Interviewer: The target is a Zn-ribbon domain-containing OB-fold protein from Halobacteria: MRSKPRDDGYDDLLDAAEAGEAYYLACENGHGSLPPRRSCPHCGSPELSEEPLPESGTVETYTTTQIAAPSFSAKTPYMTAVADFGPVRVTGIVRADPEEISVGMRVGLAVGRNTMTGNRMLTFHPR

The starting design is a nanobody: EVQLVESGGGVVQPGGSLRLSCVASRITVSSSRMAWYRQTPGNQRDWLATIFTSGSTNYADSVKGRFTVSRDNAKNTVYLQMNSLRPEDTALYYCRDGTDGYWGQGTLVTVSS

Modelled complex:
Amino acid sequence: MRSKPRDDGYDDLLDAAEAGEAYYLACENGHGSLPPRRSCPHCGSPELSEEPLPESGTVETYTTTQIAAPSFSAKTPYMTAVADFGPVRVTGIVRADPEEISVGMRVGLAVGRNTMTGNRMLTFHPR
Amino acid sequence: EVQLVESGGGVVQPGGSLRLSCVASRITVSSSRMAWYRQTPGNQRDWLATIFTSGSTNYADSVKGRFTVSRDNAKNTVYLQMNSLRPEDTALYYCRDGTDGYWGQGTLVTVSS
Repeated sequence: MRSKPRDDGYDDLLDAAEAGEAYYLACENGHGSLPPRRSCPHCGSPELSEEPLPESGTVETYTTTQIAAPSFSAKTPYMTAVADFGPVRVTGIVRADPEEISVGMRVGLAVGRNTMTGNRMLTFHPR
Repeated sequence: EVQLVESGGGVVQPGGSLRLSCVASRITVSSSRMAWYRQTPGNQRDWLATIFTSGSTNYADSVKGRFTVSRDNAKNTVYLQMNSLRPEDTALYYCRDGTDGYWGQGTLVTVSS
């Protein structure tokens, strides 16, 4: 029994990623997406299956967010990035100093926790 | 009730081979992300291999090239073929349904020189 509301699609991906089993959803026509999904967002196929997510991706874009809200860390701005893992783009929080991130940088995927809420999220780290 | 029952463990010499089986009930292995783990006393369970619902596989570096995960959907069974066994492969081996969060009871593999 989980201690918080579970989004079976997204929380399952987080569980898998923590276990080293990160995946994406492949449709029968070869398109990739992330859970939760009932059908492929590219072609509408309902035939989705899990494929292993590649071990690293390439940063396509990132942004720095200054946070004043009490629900986030007040001391440190955080960065959100979109990384291209080949079959799918993944959004996550960057665990690196702003000077270390760049477009084209290789990143690995991990799971981190928000220290205020305990909620899990996808994170990127340099490779 | 969901059950995962591992079998095929035993004692083998270094360089030998074993095939482990995991028979599932009350779940369908082809609809789950199925994995193998192992554990030595006093340590966390180590992930070894996963077969994803697509049938694609992934492996930990320590076993890549020596171990092969597969499944037989008609028998609702997942296999771990272990070749070129080493003494450090000695452990309790577990089958896991990662999608639903179930563990088997484990089967002991001993590789003795």

How does it sit on the target?

Designer: Mostly through CDR2. Numbering sequentially along each chain, binder Phe52 rests against target Glu21, Tyr23, Glu50, Glu51 and Pro52, while binder Thr50, Thr53, Ser54 and Ser56 supply hydrogen bonds. From CDR1, Arg33 forms salt bridges with target Asp12, Glu21 and Glu50. Every structure and outcome here is a computed prediction, with no lab measurement behind it.

Interviewer: Is the interaction likely to be reinforced by the binder mutations p.Arg33Ile and p.Ser54Thr?

Designer: No, it is likely to be badly undermined, and the mutant cannot be placed reliably. Isoleucine cannot form Arg33's salt bridges, and threonine adds a methyl where Ser54 hydrogen-bonds to target Glu51 and the Glu50 backbone. Either could contribute.

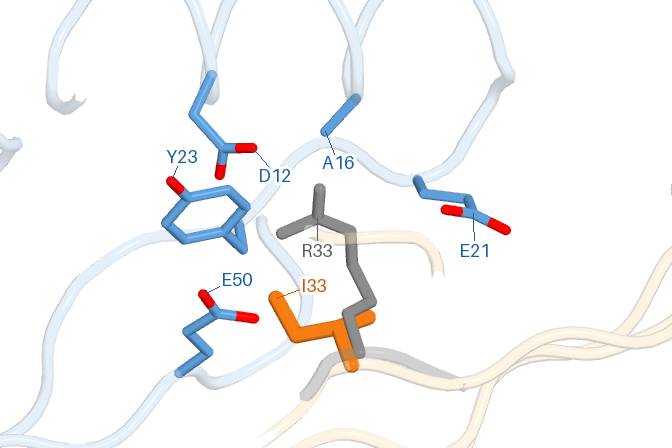
Binder p.Arg33Ile, old side chain gray and new orange, with target Asp12, Glu21 and Glu50 in blue. The close-ups each come from a single predicted structure, whose polar contacts are dashed; the discussion ignores those that don't recur across predictions.

Interviewer: Would p.Arg33Lys with p.Ser56Thr be a step backward?

Designer: Yes, predicted binding worsens sharply, with no dependable pose. Lysine keeps the charge but may not span several carboxylates as arginine's broad guanidinium group does. Threonine might also disturb Ser56's hydrogen bond to target Glu51 and its fit against Pro52.

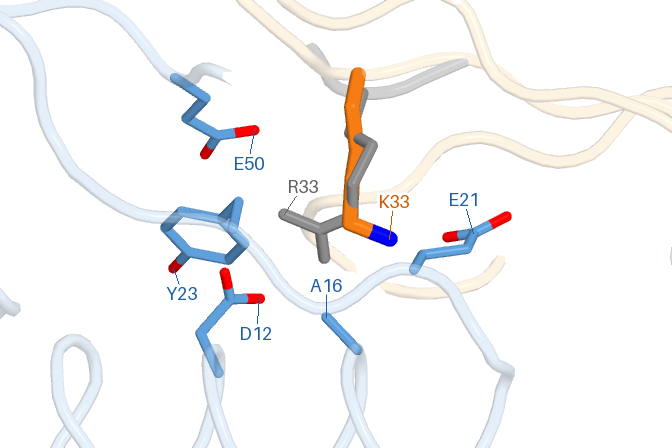
Binder p.Arg33Lys with target Asp12, Glu21 and Glu50.

Interviewer: Does p.Arg33Tyr alone represent an improvement?

Designer: No, a large predicted regression, and no convincing complex emerges. A ring could in principle replace arginine's contact with target Tyr23, but it offers the surrounding acids no positive charge, which probably matters more.

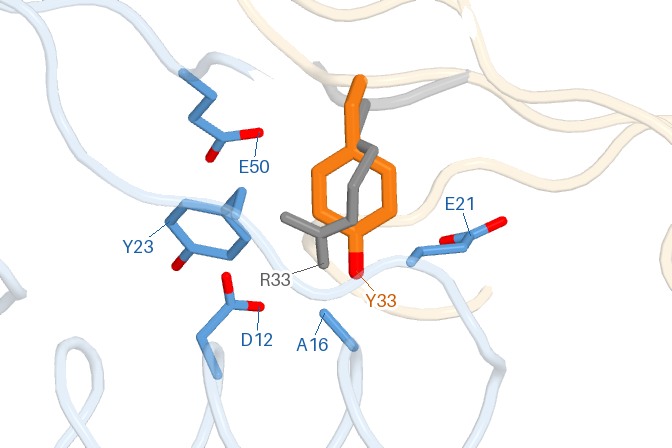
Binder p.Arg33Tyr with target Asp12, Glu21, Tyr23 and Glu50.

Interviewer: Does p.Thr53His retain, exceed or fall short of the binding of the incumbent, our best design so far?

Designer: It roughly retains it, as modelled. Thr53 hydrogen-bonds to the backbone of target Glu50, whereas histidine leans on Ser49. Binder Trp47 gains contact with target Ala19 and Gly20, and binder Thr99 bonds to Glu50. However, Arg33 loses target Asp12, and Phe52 loses target Glu21 and Tyr23. The changes seem to cancel, and the starting design stays.

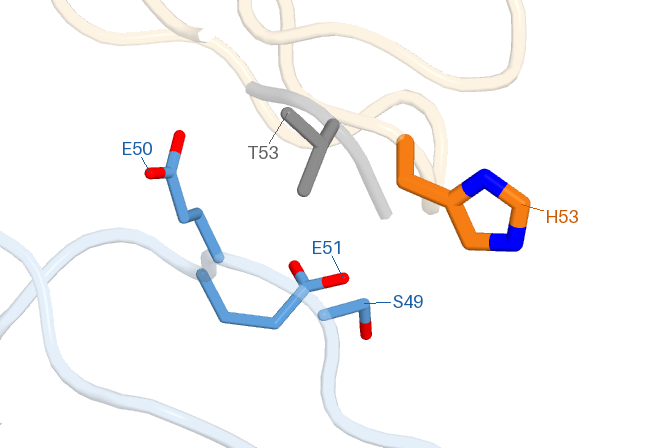
Binder p.Thr53His with target Ser49, Glu50 and Glu51.

Interviewer: Is p.Phe52Tyr likely to reinforce the interaction?

Designer: Yes, it likely does. The ring keeps the same neighbors, and the residue adds a hydrogen bond to the backbone of target Glu21. Tyrosine's hydroxyl plausibly provides a polar anchor without sacrificing aromatic packing. This mutant becomes the incumbent.

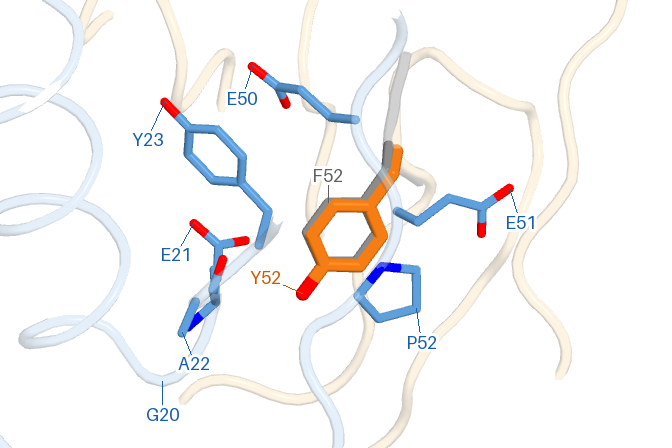
Binder p.Phe52Tyr with target Glu21, Tyr23, Glu50 and Pro52.

Interviewer: Would p.Tyr52Phe with p.Tyr102Trp be a step backward?

Designer: Yes, computed binding worsens greatly. Restoring phenylalanine removes the bond to target Glu21's backbone, and contact with Glu51 goes too. Binder position 102, in CDR3, has no lasting target contact with either side chain, so the contacts don't explain a drop this large.

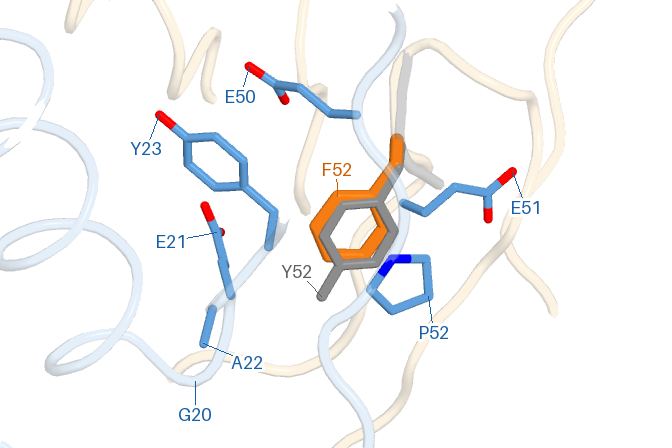
Binder p.Tyr52Phe with target Glu21, Tyr23, Glu51 and Pro52.

Interviewer: Does p.Gly98Arg improve binding?

Designer: No, the prediction is a severe regression, with no settled placement. Gly98 in CDR3 only grazes target Asp12. A positive charge looks attractive near that acid, but arginine may be too bulky here.

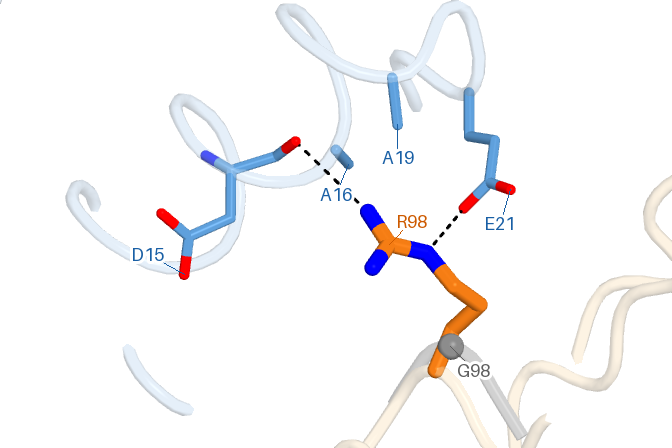
Binder p.Gly98Arg with target Asp15, Ala16, Ala19 and Glu21.

Interviewer: Does p.Tyr52Lys match, exceed or fall short of the incumbent?

Designer: It falls far short in predicted binding, and its position on the target is uncertain. A flexible lysine probably cannot replace the flat ring lying against target Tyr23 and Pro52, even with glutamates nearby.

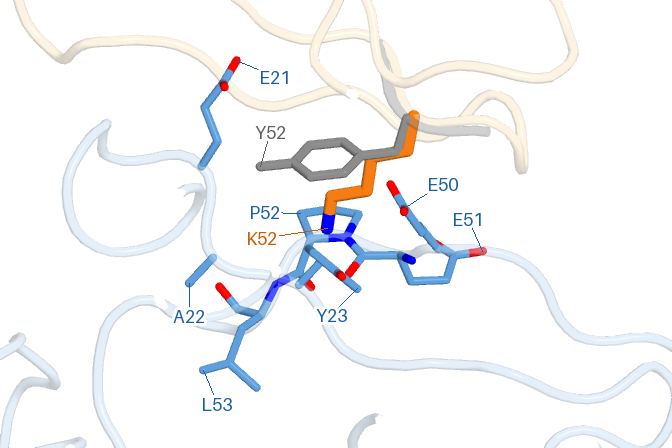
Binder p.Tyr52Lys with target Glu21, Tyr23, Glu50 and Pro52.

Interviewer: Is p.Arg33Ile on its own likely to strengthen the interaction?

Designer: No, it likely weakens it. The salt bridges to target Asp12, Glu21 and Glu50 disappear, and the nanobody sits differently, with Ile33 against target Glu18 and Ala110. That suggests arginine helps set the binder's orientation.

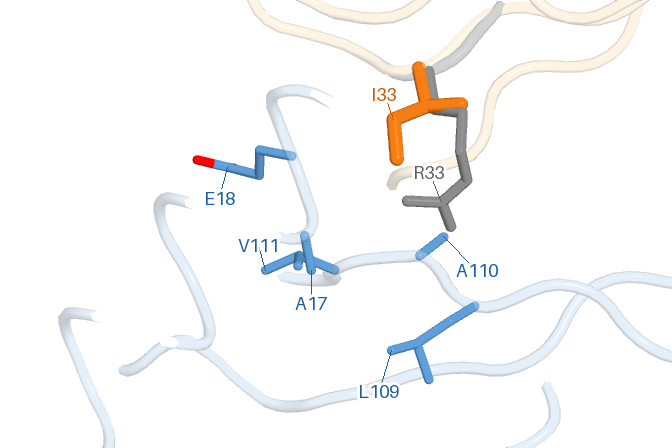
Binder p.Arg33Ile with target Glu18 and Ala110.

Interviewer: Would p.Tyr52Phe with p.Asn58Lys set the binder back?

Designer: No, it is a predicted step forward. Asn58 in CDR2 only brushes target Pro52, whereas lysine hydrogen-bonds to the backbone of target Gly20 and forms a salt bridge with Glu55. Binder Lys64 gives up its own bridge to that glutamate, and binder position 52 again loses its Glu21 backbone bond and Glu51 contact.

This new incumbent differs from the start only by Lys58, so the gain over the start belongs to that residue, probably through its reach and charge.

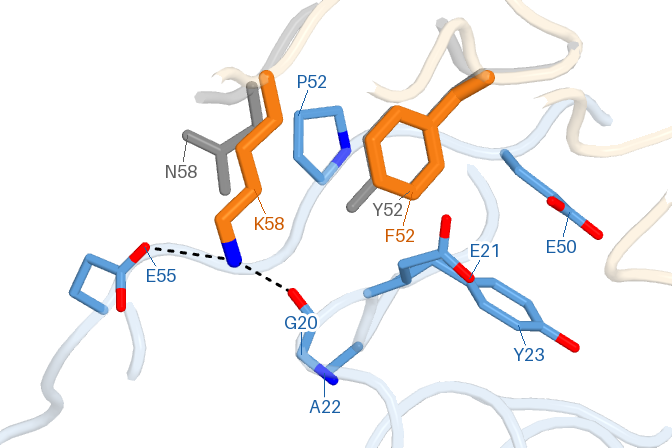
Binder p.Tyr52Phe and p.Asn58Lys with target Gly20, Glu21, Pro52 and Glu55.

Interviewer: Is p.Thr50Lys with p.Tyr102Thr an improvement?

Designer: No, a major computed regression, without a trustworthy pose. Thr50 sits against target Glu21 and hydrogen-bonds to it, while Tyr102 hardly reaches target Arg2. Lysine may crowd a snug site, though the two mutations can't be separated here.

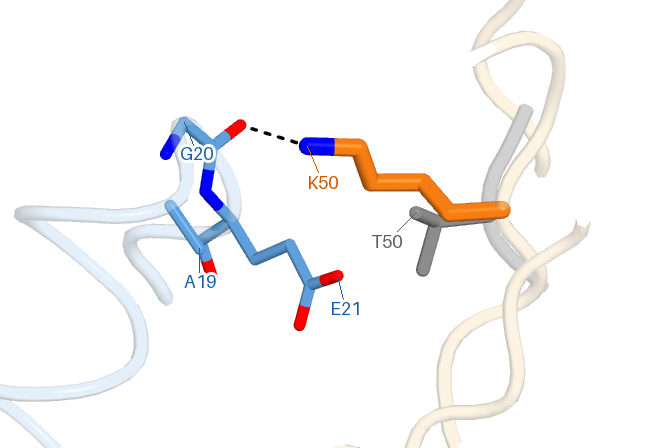
Binder p.Thr50Lys with target Ala19, Gly20 and Glu21.

Interviewer: How does p.Arg33His with p.Ser56His compare with the incumbent?

Designer: Its expected binding falls far short, and no clear arrangement emerges. Histidine is shorter than arginine and mostly neutral, so it probably serves the acidic cluster poorly. At binder position 56, its ring may also fit badly beside target Glu51 and Pro52.

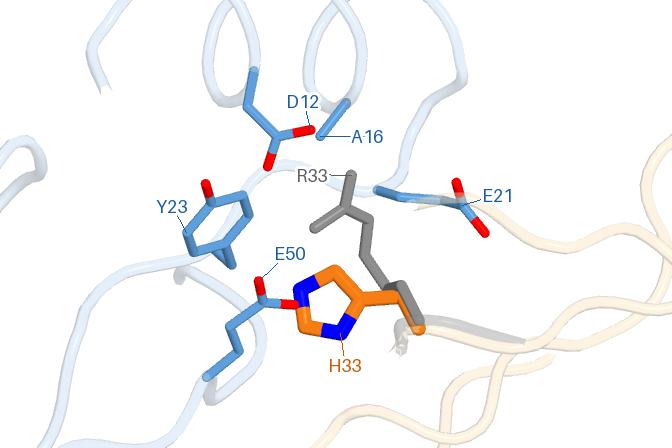
Binder p.Arg33His with target Asp12, Glu21 and Glu50.

Interviewer: Are p.Arg33Gly and p.Thr50Gly together likely to reinforce the interaction?

Designer: No, they likely undermine it severely, leaving no reliable pose. Both side chains engage target Glu21 in the incumbent, and Arg33 also bridges to Asp12 and Glu50. Glycines remove those groups and may loosen the binder's backbone too.

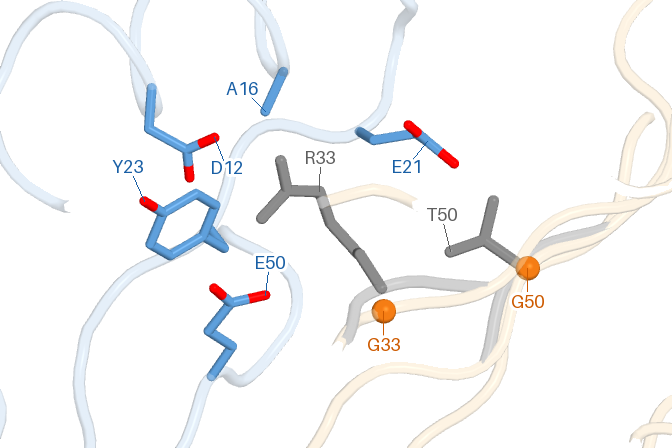
Binder p.Arg33Gly and p.Thr50Gly with target Asp12, Glu21 and Glu50.

Interviewer: Would p.Gly98Ser with p.Thr99Ser be a step backward?

Designer: No, a step forward in modelled binding, and both mutations are carried on. Where Gly98 skims target Asp12, serine hydrogen-bonds to Glu21. Binder position 99 stays peripheral, going from faint contact with target Arg6, Asp8 and Asp12 to faint contact with Asp12 and Glu50. A small hydrogen-bond donor may fit at 98 where arginine does not, but neither serine is tested alone.

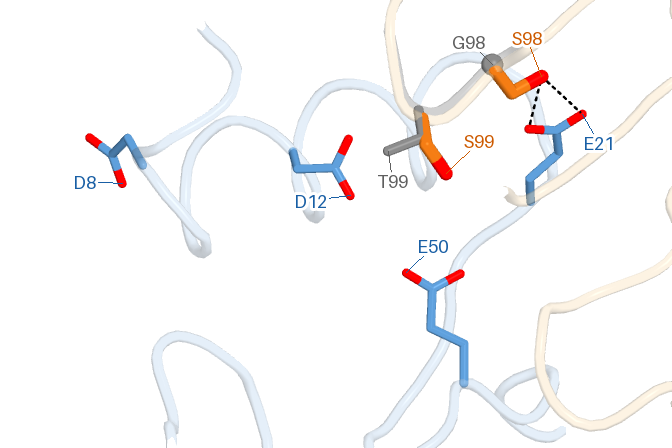
Binder p.Gly98Ser and p.Thr99Ser with target Asp8, Asp12, Glu21 and Glu50.

Interviewer: Does p.Arg33Tyr with p.Ser98Ala represent an improvement?

Designer: No, a steep predicted regression, with no credible placement. In this incumbent, Arg33 pairs with target Asp12 and Glu50 while Ser98 bonds to Glu21. The mutant lacks both the charge and the serine hydroxyl. Tyr33 alone is very damaging in the starting design, so alanine's share is unclear.

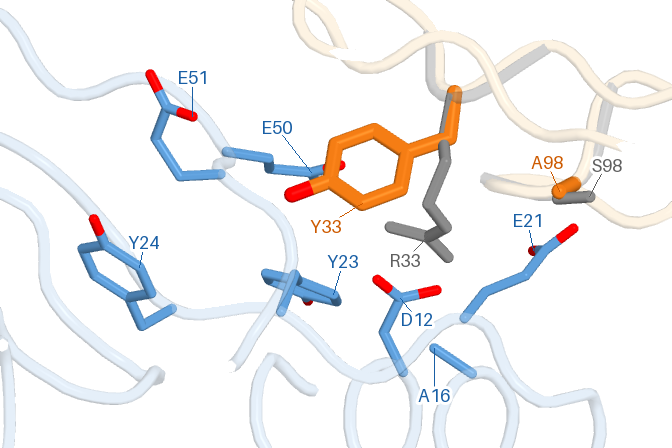
Binder p.Arg33Tyr and p.Ser98Ala with target Asp12, Glu21 and Glu50.

Interviewer: Does p.Thr50Val with p.Phe52His retain, exceed or fall short of the incumbent's binding?

Designer: It is predicted to fall far short. Valine still touches target Glu21 but lacks threonine's hydroxyl to bond with it. Histidine keeps target Glu50 and Pro52 while losing Glu21 and Tyr23. Binder Arg33 picks up contact with Glu21, apparently too little to compensate.

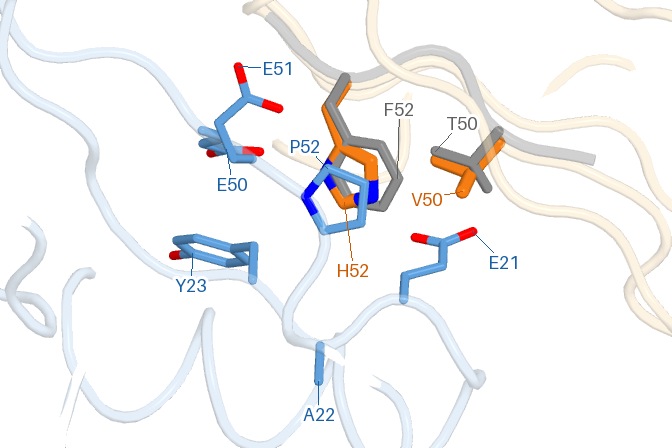
Binder p.Thr50Val and p.Phe52His with target Glu21, Tyr23, Glu50 and Pro52.

Interviewer: Is the interaction likely to be reinforced by p.Arg33Tyr with p.Phe52Ala?

Designer: No, it is likely to be greatly undermined, and the pose is unresolved. Tyrosine cannot keep the salt bridges to target Asp12 and Glu50, and alanine is presumably too small to cover target Tyr23 and Pro52 as phenylalanine does.

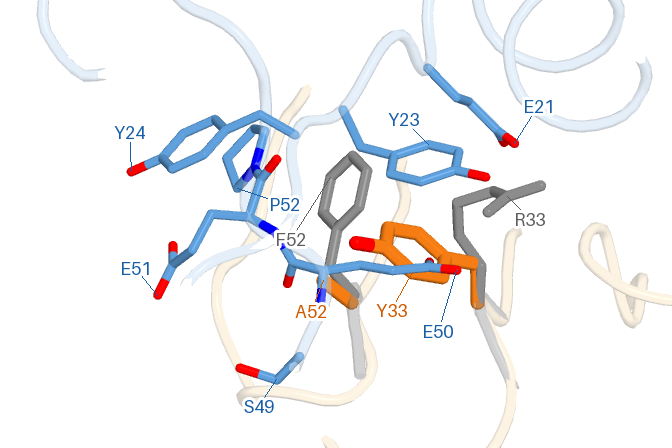
Binder p.Arg33Tyr and p.Phe52Ala with target Glu21, Tyr23, Glu50 and Pro52.

Interviewer: Which design comes out best overall?

Designer: The one carrying p.Asn58Lys, p.Gly98Ser and p.Thr99Ser. Its predicted binding is far better than the starting design's, and its interface is modelled with confidence.

Its sequence is: EVQLVESGGGVVQPGGSLRLSCVASRITVSSSRMAWYRQTPGNQRDWLATIFTSGSTKYADSVKGRFTVSRDNAKNTVYLQMNSLRPEDTALYYCRDSSDGYWGQGTLVTVSS

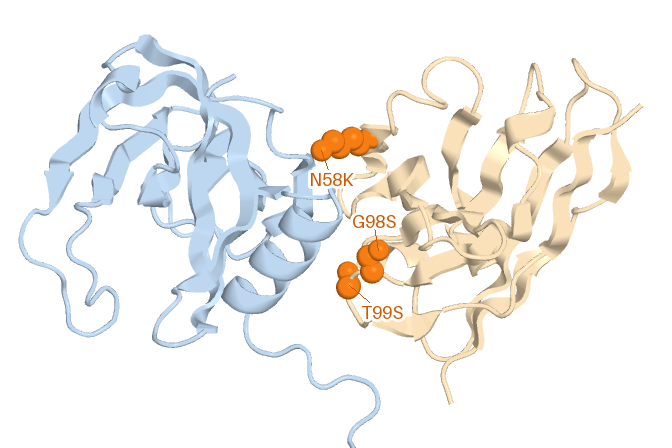
The whole final complex, target pale blue and binder pale orange, with the side chains changed by p.Asn58Lys, p.Gly98Ser and p.Thr99Ser as orange spheres.

Interviewer: What does this target want from a binder?

Designer: The predictions favor well-placed positive charges and small hydrogen-bond donors around an aromatic ring. At binder position 33 they favor arginine, facing target Asp12 and Glu50, and every mutant replacing it fares worse. Binder position 52 suits phenylalanine or tyrosine against target Tyr23 and Pro52. Tyrosine does better in the starting design but is untested alongside the later gains. At binder position 58, lysine extends the interface to target Gly20 and Glu55.

Small hydroxyl-bearing residues make the remaining hydrogen bonds. Binder Thr50 and Ser98 meet target Glu21, which the framework's Trp47 also rests against, while binder Thr53, Ser54 and Ser56 line the target strand at Glu50 and Glu51. Position 53 tolerates histidine, without benefit.

The predictions argue against lysine at 52 and arginine at 98. They also caution against replacing Thr50 or Tyr102, though that evidence comes from paired mutations. Even on this acidic patch, an added positive charge seems to help only where the side chain has room and a partner within reach.